Tuning a nanobody against a Pediococcus MazF toxin

This site on a MazF-family toxin from Pediococcus posed a mixed chemical problem. Aromatic and aliphatic side chains lay among charged ones and exposed strand backbone, so a binder had to cover greasy surface while finding partners for the polar groups beside it.

Target sequence: MKINDIATAFVRYLKFDDGKRRPILIVKVKNEFVLAFKITSKFASKSKSVRKNYFEITQWKKANLKKPSWVNLNAQPLEFPIKMVGKSFGHLSEKDRVSFYEFLKKRY

The starting binder was a 124-residue nanobody (VHH): QVQLQESGGGLVQAGGSLRLSCATSTHISSFVAMAWFRQAPGKEREFVAVLFIAEDVTDYANSVKNRFTISRDNAKNTVYLQMNSLKPEDTAVYYCAALRTYTGYRNAEYYGNWGQGTQVTVSS

Modelled complex:
Amino acid sequence: MKINDIATAFVRYLKFDDGKRRPILIVKVKNEFVLAFKITSKFASKSKSVRKNYFEITQWKKANLKKPSWVNLNAQPLEFPIKMVGKSFGHLSEKDRVSFYEFLKKRY
Amino acid sequence: QVQLQESGGGLVQAGGSLRLSCATSTHISSFVAMAWFRQAPGKEREFVAVLFIAEDVTDYANSVKNRFTISRDNAKNTVYLQMNSLKPEDTAVYYCAALRTYTGYRNAEYYGNWGQGTQVTVSS
Repeated sequence: MKINDIATAFVRYLKFDDGKRRPILIVKVKNEFVLAFKITSKFASKSKSVRKNYFEITQWKKANLKKPSWVNLNAQPLEFPIKMVGKSFGHLSEKDRVSFYEFLKKRY
Repeated sequence: QVQLQESGGGLVQAGGSLRLSCATSTHISSFVAMAWFRQAPGKEREFVAVLFIAEDVTDYANSVKNRFTISRDNAKNTVYLQMNSLKPEDTAVYYCAALRTYTGYRNAEYYGNWGQGTQVTVSS
């Protein structure tokens, strides 16, 4: 598992005691855990202030995603023990990796 | 307001064992994770162990790995910390905590609910 890999993790929404396996973008790898951001296809329904913190994965097909997708940077990164993370199934394209780095640089 | 109550602390000789309990006022499935932290005099509160409730996954600080085991009893809304092969360095106040997000499970700052703590003292 590497930085810029796309994998799945089960993520709960506690108010409904239900969860969803969803794609995540790996941004840091340690021996025991990873940091990741959620990937979502729900962009258009978000407010302007929320959308400005969404990074567009323009080459989502090359990343093996099934829909136009965004990386949600509105919250702190998720932190998972590695054993809670599913098998990597995709990887950001070179173009999207460069764009993502520039997007992060503007925020931090 | 969620209440967490630790019990089972005490004085024990080095090499001994203790089991801490943390009872909650709500069903433990209300949380993403439950964890134990500890604080020795003059030190910051440090991560000990976590249990991710739905996933039934655990993680441990390196200093306690293979000696401590976090577990649960859903019927009693209780989480346990089994502490074996205790060392004087394990002397601390132990805190139970609950986490509602996947952010920073090793960092006390992200835990929104805490117990009052229970003293564990390991004599040489």

Numbering runs sequentially along each chain and follows no antibody scheme. All structures and outcomes here were computed, with each mutation judged from a modelled complex and nothing measured. Each trial was compared with the parent sequence, meaning the best design up to that point.

Trial 1. The mutation S to N at position 30, in CDR1, left predicted binding essentially unchanged. The serine only grazed target L14, and the asparagine did the same. Swapping one small polar group for another at the rim apparently mattered little, and the parent sequence stayed.

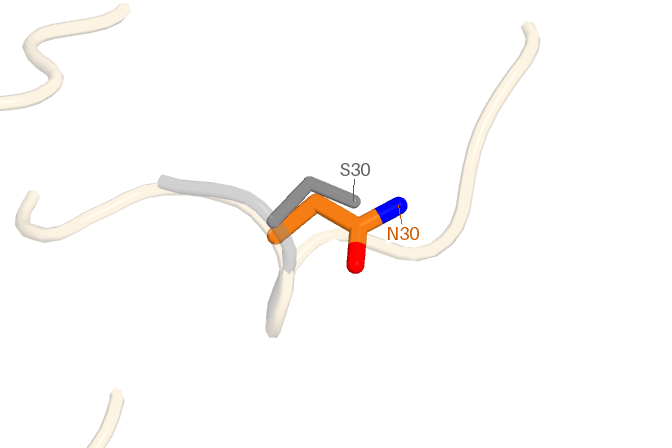
S to N at binder position 30, with the old side chain gray and the new one orange; target residues, blue in these close-ups, are too distant to appear here. Here and below, any dashes link polar atoms that lie close in one sampled model; the text follows the consensus of the predictions, so the two can differ.

Trial 2. T to S at position 103 and Y to S at position 105, both in CDR3, came out far behind in the prediction. T103 had rested against target Q76. Y105 had covered target F33, E79 and P81 and hydrogen-bonded to the E79 backbone. The variant could not be placed reliably and was dropped. Losing the aromatic ring was the likelier cause, but neither mutation was tested alone.

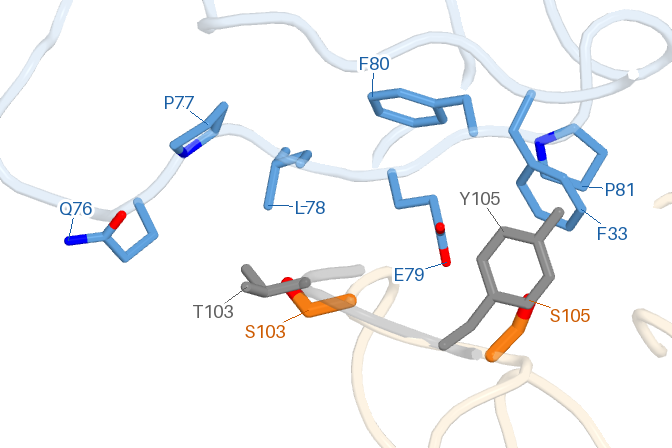
T to S at position 103 and Y to S at position 105, beside target F33, Q76, E79 and P81.

Trial 3. With E to K at position 109, in CDR3, predicted binding was about the same. Neither side chain made a lasting contact with the target, which probably explained why a charge reversal was tolerated. Binder E55 picked up a contact with target F10, without evident benefit, and the mutation was not kept.

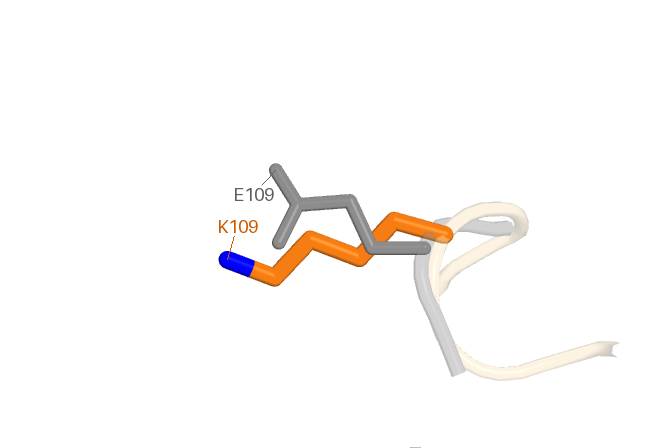
E to K at position 109, with no target residue near enough to draw.

Trial 4. G to D at position 104, in CDR3, was predicted to weaken binding greatly. The glycine had formed a hydrogen bond to the backbone of target E79, whereas the variant had no dependable bound arrangement. Aspartate may have crowded this close approach, and it would also have brought negative charge near a glutamate. G104 stayed.

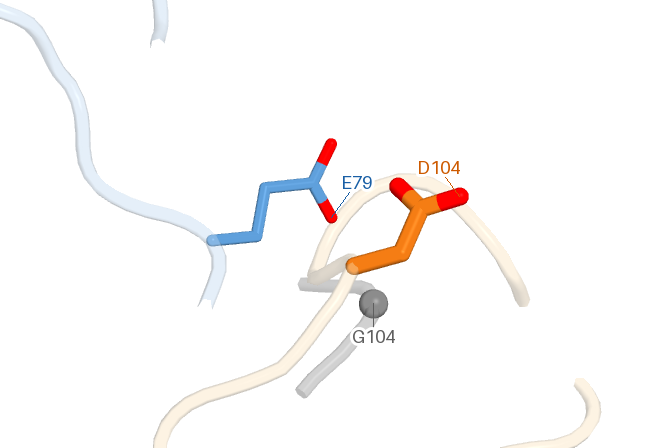
G to D at position 104 near target E79, with the variant laid onto the parent's pose.

Trial 5. A to D at position 54, in CDR2, together with Y to W at position 102, in CDR3, sharply reduced predicted binding. A54 had touched target R12. Y102 had nestled among target V11, R12, L78, F80 and M84, with a hydrogen bond to the R12 backbone and a main-chain hydrogen bond to E79. No convincing complex emerged, and both mutations were discarded. Tryptophan may have been too bulky and lacked the tyrosine hydroxyl, though the aspartate could also have contributed.

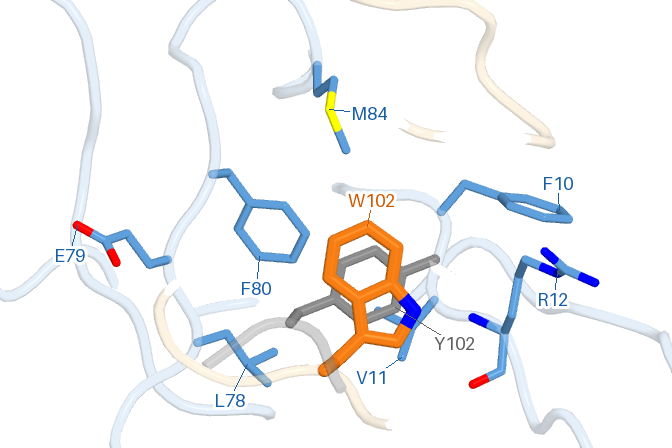
Y to W at position 102, laid onto the parent's pose among target V11, R12, L78, F80 and M84.

Trial 6. D to K at position 59, in CDR2, fell far behind in the prediction. The aspartate had sat close to target E32, a like charge, so lysine looked complementary on paper. Yet the variant's placement was uncertain, and it was set aside. The contacts did not explain this, although a long cation might have been poorly accommodated near target K83.

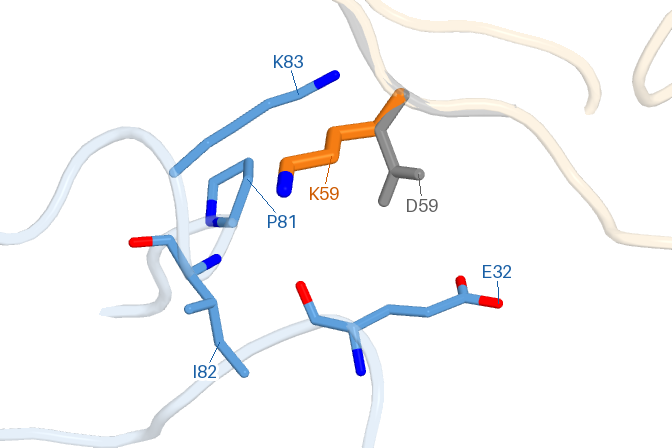
D to K at position 59, laid onto the parent's pose near target E32, P81 and K83.

Trial 7. D to G at position 59 came out ahead in the prediction. Glycine made no persistent target contact, and the close approach of two acids at target E32 was gone. Elsewhere, binder R106 gained a salt bridge with target E79 and a hydrogen bond to its backbone. Taken with the lysine result, this suggested that relieving repulsion helped provided no long, charged side chain took the aspartate's place. The variant became the parent sequence.

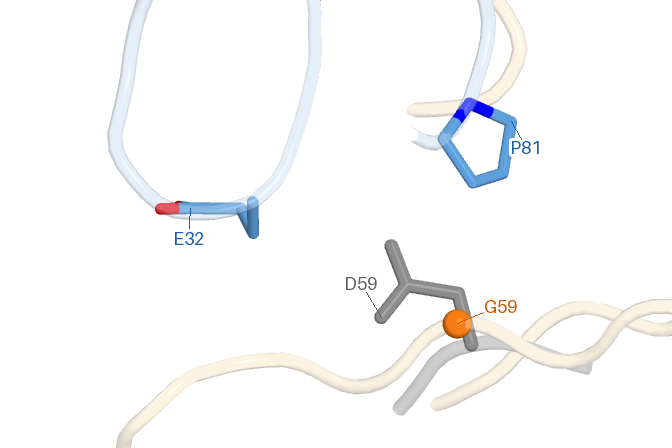
D to G at position 59, near target E32 and P81.

Trial 8. For Y to H at position 102 with Y to I at position 110, both in CDR3, predicted binding was greatly reduced. Y102 had been packed and hydrogen-bonded against the target strands, while Y110 had only brushed target Q76. The variant lacked a trustworthy pose and was not kept. The smaller, more polar histidine was the natural suspect, but Y110 might have supported the loop's shape.

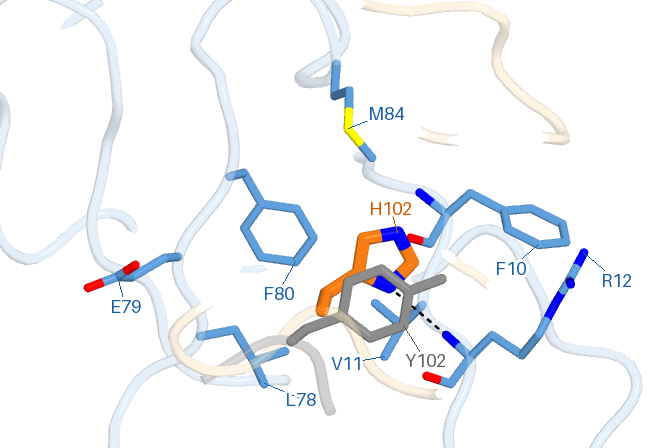
Y to H at position 102, among target V11, R12, E79, F80 and M84.

Trial 9. V to I at position 32, in CDR1, was predicted to strengthen binding. Valine had contacted target L14, and isoleucine kept that contact while also reaching R12. The extra carbon plausibly filled space against the hydrocarbon part of the arginine side chain. I32 joined G59 in the parent sequence.

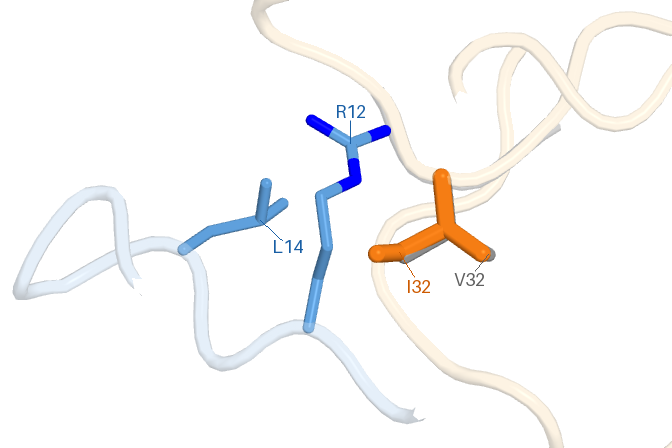
V to I at position 32, beside target R12 and L14.

Trial 10. S to R at position 30 came out level with the parent sequence in the prediction. Despite its length and charge, arginine merely skimmed target L14, as serine had. It probably remained largely in solvent, and S30 was retained.

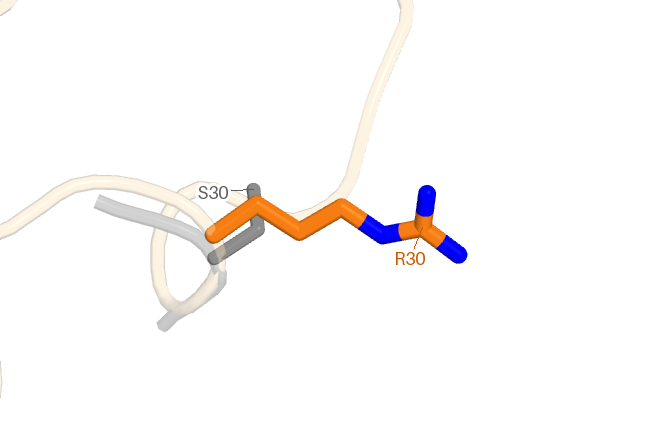
S to R at position 30, with no target residue within drawing range.

Trial 11. Predicted binding was reduced by S to V at position 30. The glancing contact with target L14 persisted, but binder R106 lost its hydrogen bond to the target E79 backbone. Since serine, asparagine and arginine had all been tolerated, this rim position may have preferred a polar residue or disliked branching next to the backbone. The link to R106 was unclear, and valine was dropped.

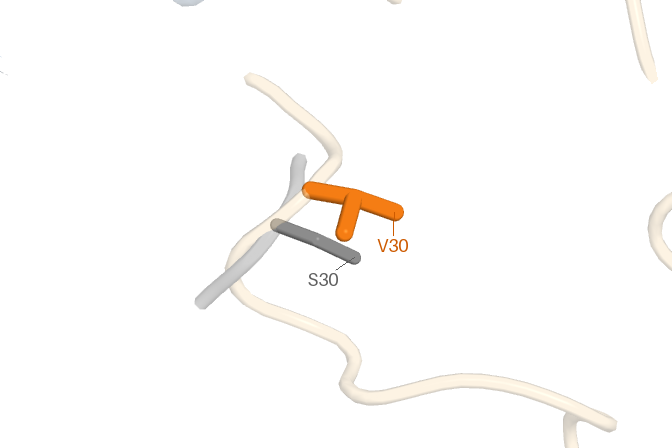
S to V at position 30, with no target residue close enough to show.

Trial 12. Y to I at position 102 was predicted to weaken binding severely. The tyrosine had packed against target V11, R12, L78, F80 and M84, while the isoleucine variant gave no reliable complex. This single mutation suggested that hydrophobicity alone was insufficient here, since isoleucine offered neither the flat ring nor a hydroxyl. Y102 remained.

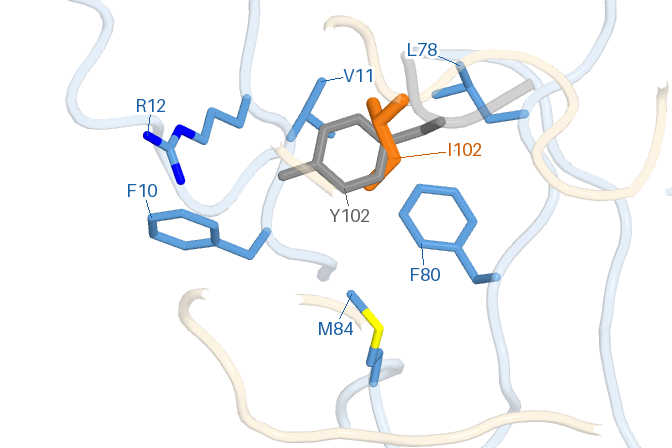
Y to I at position 102, among target V11, R12, L78, F80 and M84.

Trial 13. A to V at position 54 and T to I at position 103 together improved predicted binding. The partners stayed the same, with V54 against target R12 and I103 against target Q76. Both mutations added nonpolar surface, which may have fitted more snugly along the carbon chains of these polar residues. Their separate contributions were unknown, and both entered the parent sequence.

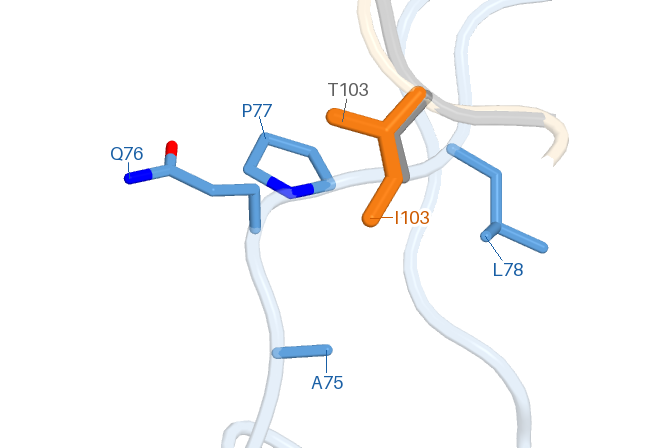
T to I at position 103, beside target A75, Q76, P77 and L78.

Trial 14. I to L at position 32 combined with Y to H at position 102 landed far behind in the prediction. I32 had contacted target R12 and L14, and Y102 had spanned the strands, but the variant could not be positioned with any certainty. Histidine had now appeared in two heavily penalized pairs, which pointed toward it without clearing leucine. Neither mutation was carried forward.

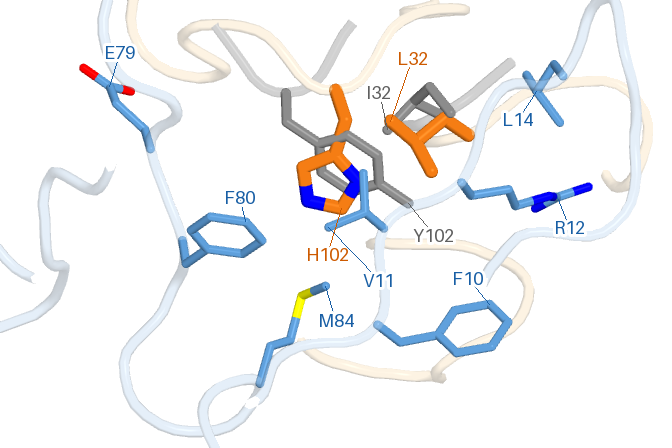
I to L at position 32 and Y to H at position 102, near target V11, R12, L14, F80 and M84.

Trial 15. Y to Q at position 102 greatly reduced predicted binding. Glutamine formed a main-chain hydrogen bond with target R12 and another hydrogen bond to the E79 backbone, and binder I103 gained a main-chain bond with E79. However, the tyrosine's packing vanished, and binder S29 lost its bond to the R12 backbone. Rearranged hydrogen bonds apparently could not replace the buried ring, so tyrosine stayed.

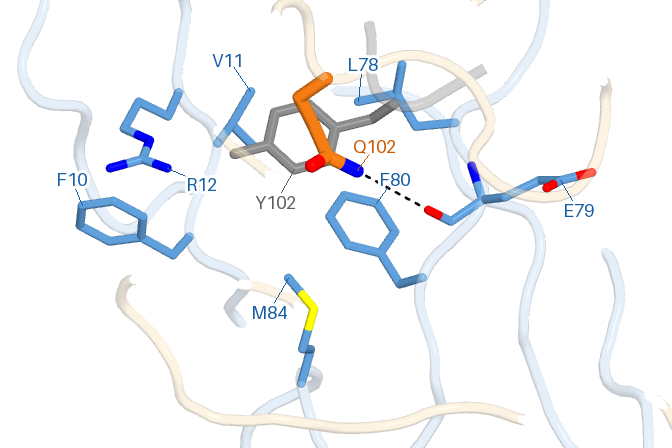
Y to Q at position 102, among target V11, R12, L78, E79, F80 and M84.

Trial 16. G to S at position 104 was predicted to weaken binding by a large margin. In this parent sequence the glycine only lightly touched target E79, as did the serine, so the contacts gave no explanation. With both aspartate and neutral serine penalized, the loop may have needed a backbone conformation that glycine adopts most easily. The mutation was not kept.

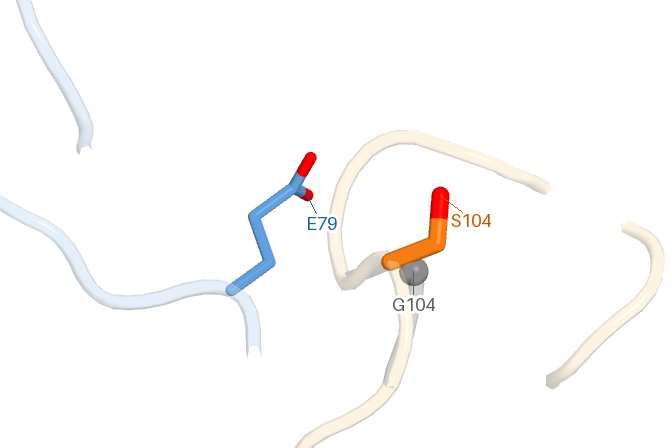
G to S at position 104, next to target E79.

The best design overall came from trial 13 and carried V to I at position 32, A to V at position 54, D to G at position 59 and T to I at position 103. It came out far ahead of the start in the prediction, with a confidently modelled interface.

Final sequence: QVQLQESGGGLVQAGGSLRLSCATSTHISSFIAMAWFRQAPGKEREFVAVLFIVEDVTGYANSVKNRFTISRDNAKNTVYLQMNSLKPEDTAVYYCAALRTYIGYRNAEYYGNWGQGTQVTVSS

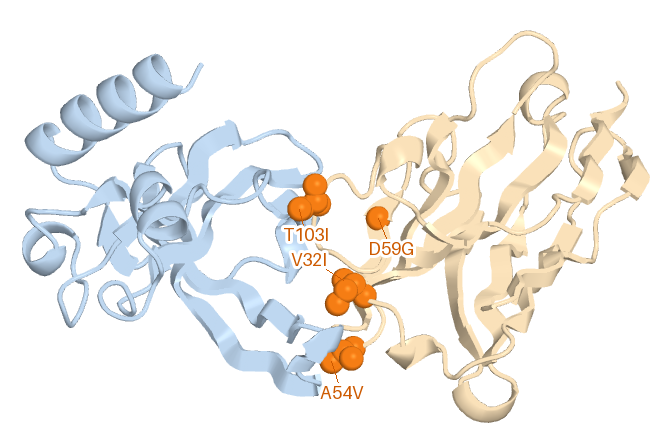
The final complex, with the target pale blue, the binder pale orange and the side chains that differ from the start as orange spheres.

The predictions favored a binder built around CDR3. Position 102 needed tyrosine, which combined packing on target V11, R12, L78, F80 and M84 with hydrogen bonds to the backbone, and position 104 needed glycine. Binder Y105 covered target F33 and P81, while R106 paired with target E79, although neither was mutated alone. Around this core, the predictions favored branched nonpolar side chains: I32 against target R12 and L14, and, as a pair, V54 against R12 and I103 against Q76. Near target E32, glycine at position 59 was preferred to either charged residue tried. Positions 30 and 109 accepted polar substitutions without predicted gain. The mutations to avoid were replacements of Y102 or G104, lysine at position 59, valine at position 30, and serines at positions 103 and 105 together.